# A nanobody against a Mahella glycerophosphoryl diester phosphodiesterase

The surface this nanobody covers is built from helices and adjoining loops of its target, glycerophosphoryl diester phosphodiesterase from Mahella. It presents a mixture of charged side chains, nonpolar side chains and exposed backbone.

Target sequence: MVKVIAHRGDSVHAPENTIMAFEKAIELGADGIELDVHMCKDGYLVVHHDETVNSPDGKMLIRDMKLEELKQLDMGYGQKIPTLTEVFRLIGNMDFFINIEIKTNMITYDDIEQRLADEIRRFDMVERTLVSSFNHYSLRNLKCIEPAIAIGLLYQCGLVEPWWMALRLKARSLNPFYTNITPSLVRNCQYYGIELYPWTVDNPIIMNDMINAKVTGIITNDPAKLLDILRSVQPL

Starting nanobody: EVKLVESGGGLVQPGGSLRLSCAASGSLSSFLVVGWYRQTPGKQRDLVADIILESGKYYGDSVKGRFTISRDNTKNTVYLQMNSLKPEDTAVYYCYGMERYAKEYWGQGTQVTVSS

Predicted structure:
């Protein structure tokens, strides 16, 4: 059963990376959400794609802003930048998956891996969380801090035999850009028990291609569309 | 349930040798990765050495050339031969195994103390 993972929440129908987008993904019956994490000036883990925000004073780095300043910004429809804590409270005890992307490929944050591990443990989220990044060094550091936290390797380039790196880093998954899904990749990942989460798949033709390839889950901006497609091709 | 049990730790003088053994209660052949980590008080666990898919051996920089990892699937045992031991090698050594789907197993640890 291919999993439906809502990219930054139900981002077609709500502002991305907001509580509203995550609530809509839950209501639709998505299997999980994906979201992006940075760390603000006073050390809170905040949910936003880019390392900058548009403030009344111009474009500002999240790293240079306090949480209270970030909370003044409107992300659309009165939505505010969430903290990771707020997202974990929304999920509560639900059987609901969360893929947390650490955004350390453009900006470095002192101790973000430790803070993230602490937050995941504090909310008993270890078993429902996958942490992903394009910066695989952040993932290696996280596994050293808390081996029980699952990691997923994000990549876009064509990698030779990427399952070797997944095994080397003790990763649960490879999270490739969808054009990297080949029969060889699927076959080897299935053999070694490595999960596959291609991103970002919004085109229905490509959704069907990923379903037919039997990937583990699909990361999409339009979970409603993917759910409709799965109902049409997967018997109950 | 597979259990990993370490043995062979102890007290040794600098320059000495020890061989650690890790016995698996089930089949060792089901592990895609086997290895050894070590931990000193107040620090995180460090990878000492591992074997990926029977042949991909890796060693931490501080132990290269001094330590040798091996596995014997017929005895369900992983070995760590530690030569030219230094006080910095003093730690609790943990056996590690990973099956398909990143299912991980840890031993209870064995103390290695390198001291004159």
């Amino acid at each position: 059963m291919v999993k439906v993972i809502a990219h930054r929440g139900d981002s077609v129908h709500a502002p991305e990376n907001t509580i509203m987008a995550f609530e809509k993904a839950i209501e639709l019956g998505a299997d999980g959400i994906e979201l992006d994490v940075h760390m603000c000036k006073d050390g809170y883990l905040v949910v936003h794609h880019d390392e900058t925000v548009n403030s009344p004073d111009g474009k500002m780095l999240i790293r240079d802003m306090k949480l209270e300043e970030l909370k003044q910004l409107d992300m659309g429809y009165g939505q505010k930048i969430p903290t990771l804590t707020e997202v974990f409270r929304l999920i509560g005890n639900m059987d609901f998956f969360i893929n947390i992307e650490i955004k350390t490929n453009m900006i470095t944050y002192d101790d973000i891996e430790q803070r993230l591990a602490d937050e995941i443990r504090r909310f008993d989220m270890v078993e429902r969380t996958l942490v992903s990044s394009f910066n695989h060094y952040s993932l290696r550091n996280l596994k050293c801090i808390e081996p029980a936290i699952a990691i997923g390797l994000l990549y876009q380039c064509g990698l030779v035999e990427p399952w070797w790196m997944a095994l080397r880093l003790k990763a649960r998954s490879l999270n490739p850009f969808y054009t990297n899904i080949t029969p060889s990749l699927v076959r080897n990942c299935q053999y070694y028990g490595i999960e596959l989460y291609p991103w970002t798949v919004d085109n229905p033709i490509i959704m069907n291609d990923m379903i037919n390839a039997k990937v583990t889950g699909i990361i999409t901006n339009d979970p409603a569309k993917l759910l409709d497609i799965l109902r049409s091709v997967q018997p109950l | 349930e597979v259990k990993l049990v370490e043995s062979g730790g102890g007290l040794v003088q600098p320059g000495g040798s020890l061989r650690l053994s890790c016995a698996a209660s089930g089949s060792l052949s089901s592990f895609l990765v086997v290895g050894w980590y070590r931990q000193t008080p107040g620090k995180q666990r460090d990878l000492v050495a591992d074997i990926i898919l029977e042949s991909g051996k890796y060693y931490g920089d501080s132990v290269k050339g001094r330590f040798t990892i091996s596995r014997d699937n017929t005895k369900n045992t992983v070995y760590l031969q530690m030569n030219s031991l230094k006080p910095e090698d003093t730690a609790v050594y943990y056996c590690y195994g990973m099956e398909r789907y990143a299912k991980e197993y840890w031993g209870q640890g064995t103390q290695v103390t390198v001291s004159s």

The structures and binding effects described here are computed predictions, not experimental findings. Numbering runs sequentially along each chain and follows no antibody scheme. Each candidate is made from the running best, initially the starting nanobody, and compared with it.

## The target's basic side chains and Gly193 loop

Asp50Tyr + Met98Asp likely makes the nanobody a far looser binder than the running best. In the starting design, Asp50 in CDR2 forms salt bridges with target Arg168 and Lys170, while Met98 in CDR3 lies against target Leu167 and Lys170. The candidate cannot be placed reliably on the target. Lost charge pairing and lost nonpolar packing are both plausible causes, and neither mutation is kept.

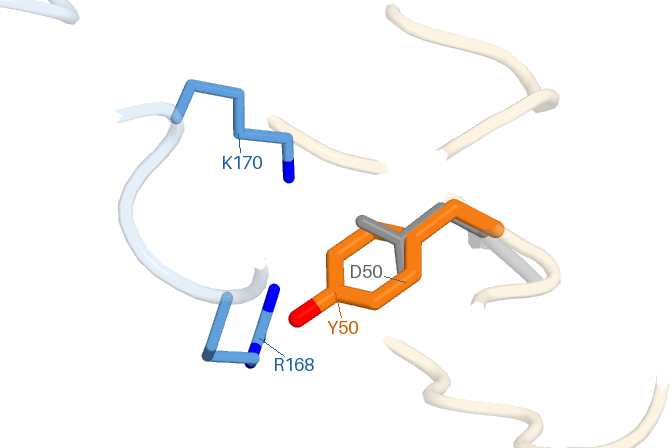
Asp50Tyr is overlaid on the earlier pose, with the old side chain gray, the new one orange, and target Arg168 and Lys170 blue. Only one of the repeated predictions is pictured each time, with dashes for its possible hydrogen bonds; only those that persist from model to model count as bonds in the text.

The Tyr101Gln variant looks, in the model, like a worse binder than the running best. Tyr101 in CDR3 rests on target Gly193, and their backbones share a hydrogen bond. Glutamine could make the same bond, yet its pose is uncertain, suggesting that the ring helps seat the loop. Tyrosine stays.

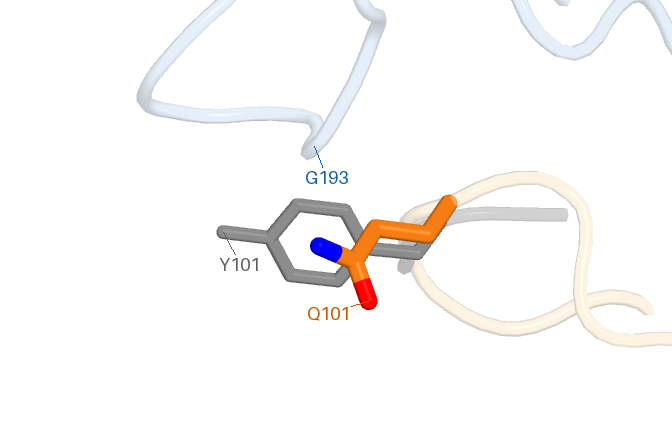
Tyr101Gln is shown beside target Gly193.

The binder bearing Tyr96Phe is predicted to perform much like the running best. Either ring at this CDR3 position lies against target Lys170, so the hydroxyl appears dispensable. The mutation is not adopted.

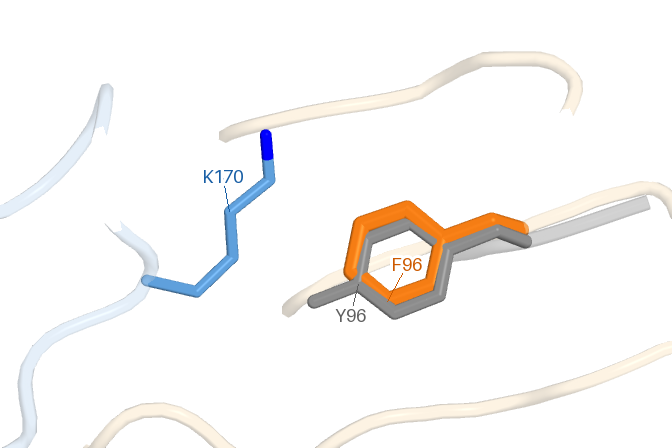
Tyr96Phe is shown beside target Lys170.

If the binder is given Leu32Asn + Gly56Asp, it will likely bind the target better. Leu32 in CDR1 packs against target Leu167 and Tyr192; asparagine keeps the Leu167 contact and hydrogen-bonds to the Tyr192 backbone. In CDR2, Gly56 has no steady partner, whereas aspartate forms a salt bridge with target Arg168. Elsewhere, binder Arg100 gains contact with target Gly193, and binder Tyr101 with target Glu195. Either new polar interaction could explain the gain, and the pair enters the running best.

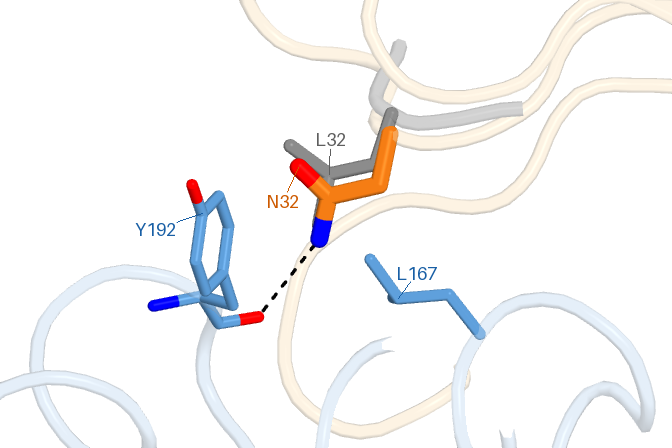
Leu32Asn is shown with target Leu167 and Tyr192.

What is modeled next is Tyr101Gln on this new background, and it appears to impair binding. Glutamine retains the backbone hydrogen bond and packing with target Gly193 but loses target Glu195, and binder Leu53 slips off target Leu167. The broad ring seems to supply support that the backbone bond cannot, and it is retained.

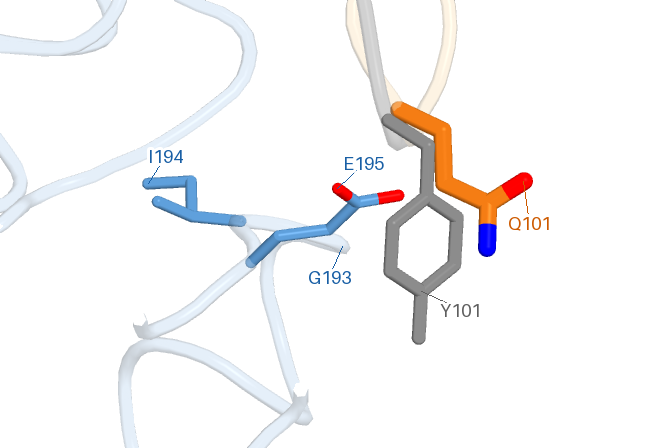
Tyr101Gln is shown with target Gly193, Ile194 and Glu195.

Here Asp50Asn + Arg100Gly is examined, and predicted binding is greatly diminished. Asparagine resembles Asp50 in shape but lacks the charge that pairs with target Arg168 and Lys170. Glycine removes the CDR3 arginine that hydrogen-bonds to the backbone of target Gln190 and Tyr191 and touches Gly193. No dependable pose emerges, and either loss could be responsible. Both mutations are dropped.

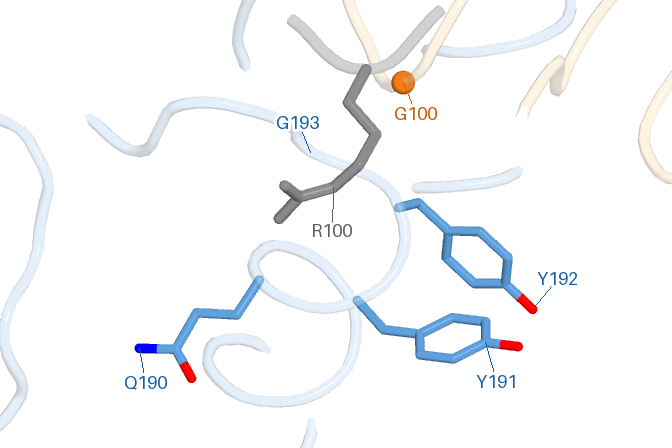
Arg100Gly is overlaid on the earlier pose beside target Gln190, Tyr191, Tyr192 and Gly193.

Asp56Pro + Tyr101Trp likely makes the nanobody a looser binder than the running best. Tryptophan keeps the backbone bond to target Gly193 and spreads across Gln190, Gly193, Ile194 and Glu195. Proline, however, only grazes target Arg168, where aspartate makes a salt bridge. That loss may outweigh the wider packing, although tryptophan is not tested alone. The running best stands.

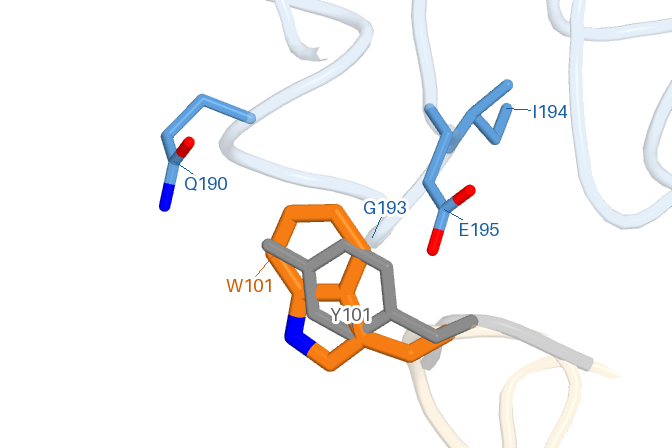
Tyr101Trp is shown with target Gln190, Gly193, Ile194 and Glu195.

The Tyr101Arg variant looks, by prediction, like a far worse binder than the running best. A flexible, charged chain replaces the ring lying on target Gly193 and Glu195, and the model finds no convincing placement. This fits the preference for a ring inferred from glutamine, and arginine is discarded.

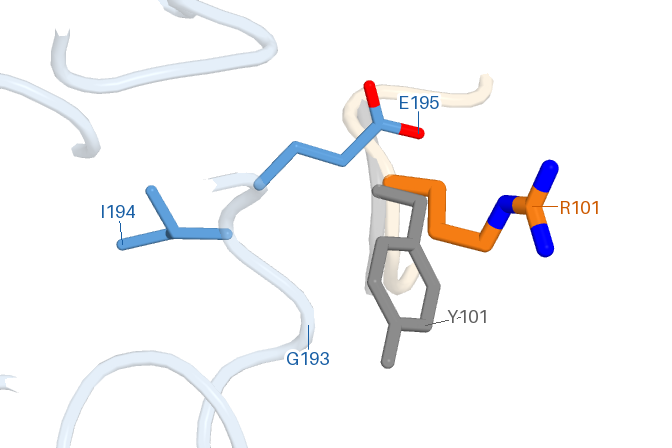
Tyr101Arg is shown with target Gly193, Ile194 and Glu195.

## The patch around target Trp164, Leu167 and Tyr192

The binder bearing Ile52Val is predicted to outperform the running best. Both side chains at this CDR2 position sit against target Trp164, Leu167 and Arg168, so the contacts do not explain the gain. Valine, smaller by one carbon, may simply fit more comfortably. It is carried forward.

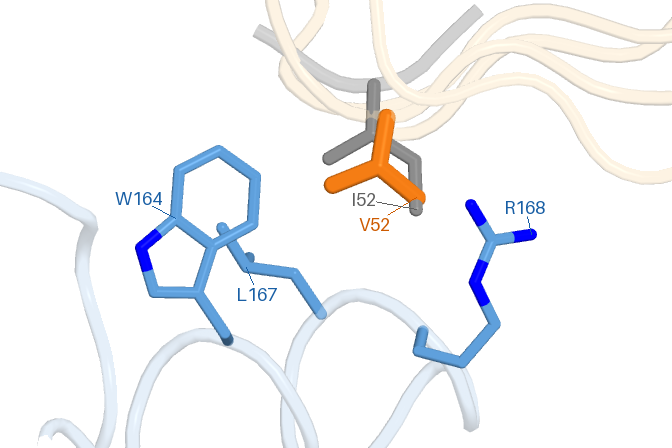
Ile52Val is shown with target Trp164, Leu167 and Arg168.

Given Asn32Pro + Asp56Gly, the nanobody will likely bind the target far worse. Asn32 touches target Leu167 and hydrogen-bonds to the backbone of target Tyr192, a bond that proline's side chain cannot make. Asp56 now holds target Arg168 by a backbone hydrogen bond as well as a salt bridge, and glycine has no charge to offer. The candidate has no trustworthy pose, perhaps also because these substitutions reshape the loops. It is set aside.

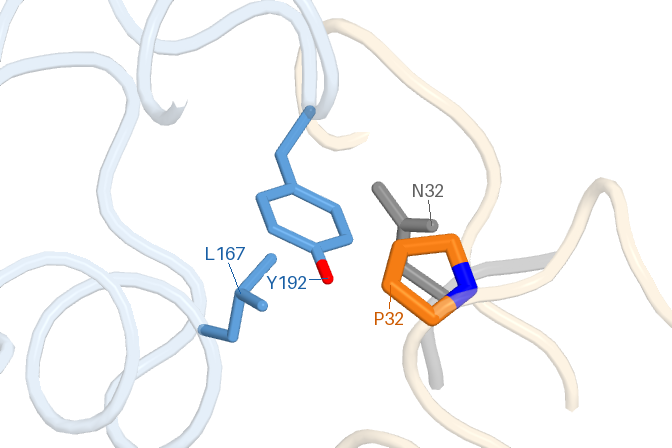
Asn32Pro is shown with target Leu167 and Tyr192.

The mutation modeled in this case is Leu53Glu, and it appears to impair binding severely. Leu53 in CDR2 nestles against target Trp164, Leu167 and Tyr192; with glutamate, the arrangement of the complex is uncertain. A carboxylate is probably costly to strip of water against these largely nonpolar residues. Leucine remains.

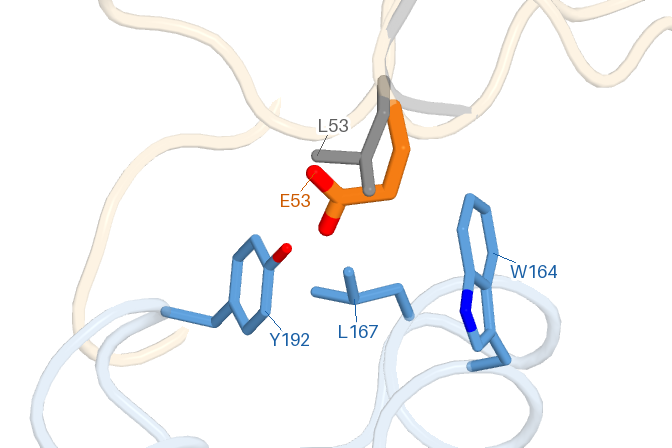
Leu53Glu is overlaid on the earlier pose beside target Trp164, Leu167 and Tyr192.

## The rim of the site and the binder's loops

Here Tyr58Trp + Glu104Asn is examined, and computed binding is enhanced. Position 58 in CDR2 merely brushes target Arg168 with either ring. In CDR3, Glu104 forms a salt bridge with target Lys143, whereas asparagine hydrogen-bonds to the backbone of target Pro147. That salt bridge thus appears expendable, although neither mutation can be credited alone. Both join the running best.

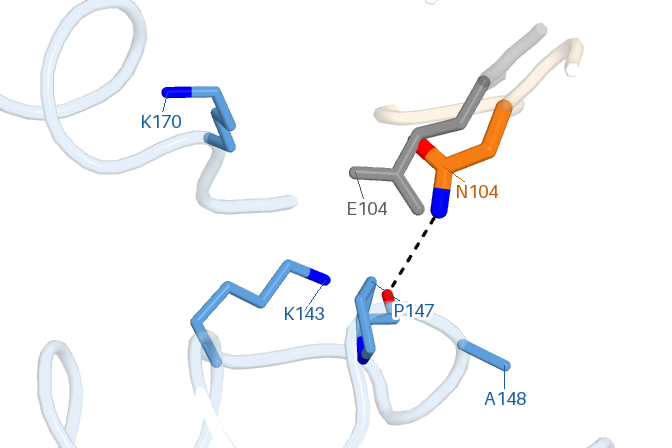
Glu104Asn is shown with target Lys143, Pro147, Ala148 and Lys170.

Leu53Lys + Tyr101Arg likely loosens binding relative to the running best. Lysine still reaches target Trp164 and Tyr192 but loses Leu167. Arginine keeps the backbone bond to target Gly193 and forms a salt bridge with Glu195, but gives up tyrosine's packing across Gly193, Ile194 and Glu195. The new charge pair seems not to repay the lost packing, and neither mutation is kept.

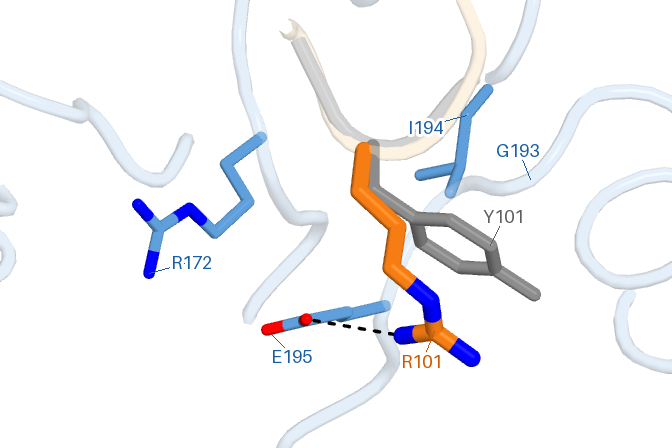
Tyr101Arg is shown with target Arg172, Gly193, Ile194 and Glu195.

The Ser30Arg + Glu99Gly variant looks, in the model, like a better binder than the running best. Neither position 30 in CDR1 nor position 99 in CDR3 contacts the target steadily, before or after, so the contacts offer no explanation. An indirect effect on loop shape or overall charge is possible. Both mutations are adopted.

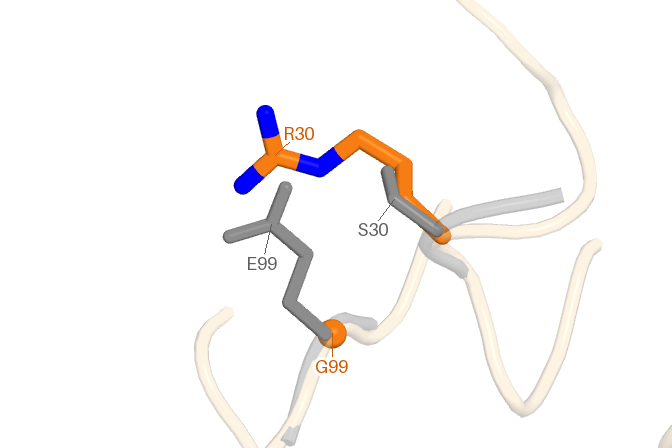
Ser30Arg + Glu99Gly is shown with no target residue near enough to draw.

The binder bearing Leu53Arg + Arg100His is expected to perform about like the running best. Arg53 preserves leucine's contacts with target Trp164, Leu167 and Tyr192, presumably through its long chain and flat guanidinium group. His100 loses arginine's hydrogen bonds to the backbone of target Gln190 and Tyr191, but keeps the Gly193 contact and leans on Tyr192. The mutations may each be neutral or may offset one another, and the running best is unchanged.

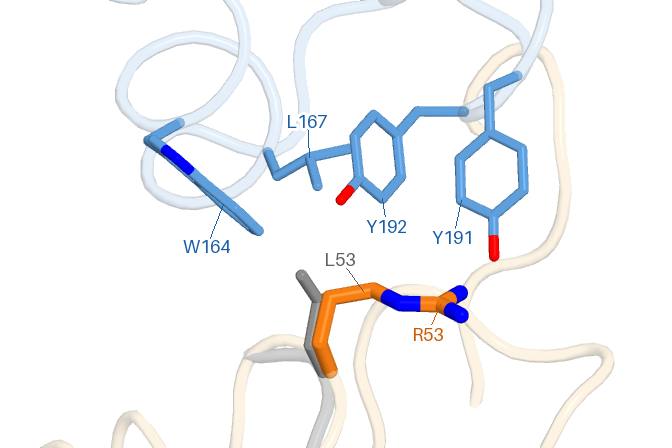
Leu53Arg is shown with target Trp164, Leu167, Tyr191 and Tyr192.

## The whole interface

The best design overall carries Ser30Arg + Leu32Asn + Ile52Val + Gly56Asp + Tyr58Trp + Glu99Gly + Glu104Asn. It is predicted to bind far better than the starting nanobody, and its interface is modeled with confidence.

Final sequence: EVKLVESGGGLVQPGGSLRLSCAASGSLSRFNVVGWYRQTPGKQRDLVADIVLESDKWYGDSVKGRFTISRDNTKNTVYLQMNSLKPEDTAVYYCYGMGRYAKNYWGQGTQVTVSS

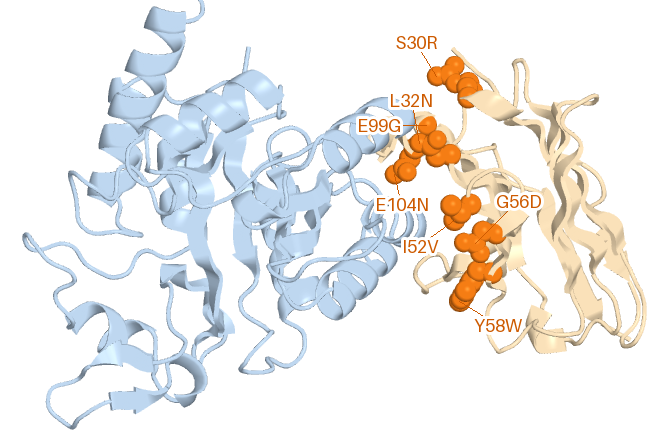
The final complex is shown with the target pale blue, the binder pale orange, and side chains that differ from the start as orange spheres.

The predictions favor a binder that meets target Arg168 and Lys170 with acidic side chains: Asp50 pairs with both, and Asp56 with Arg168. Binder Met98 and an aromatic ring at position 96 add packing against target Lys170. At the neighboring nonpolar patch, they favor a compact valine at binder position 52 and leucine at 53, where arginine is also tolerated alongside His100.

Along the target's Gly193 loop, the favored binder residue is Tyr101, which combines a backbone hydrogen bond with broad packing. Binder Asn32, Arg100 and Asn104 supply polar side chains that bond to exposed target backbone.

The predictions disfavor glutamate at binder position 53 and glutamine or arginine at 101. They also disfavor every candidate that removes Asp50 or Asp56, including those with proline at 32, aspartate at 98 or glycine at 100, although these paired mutations leave each residue's share unresolved.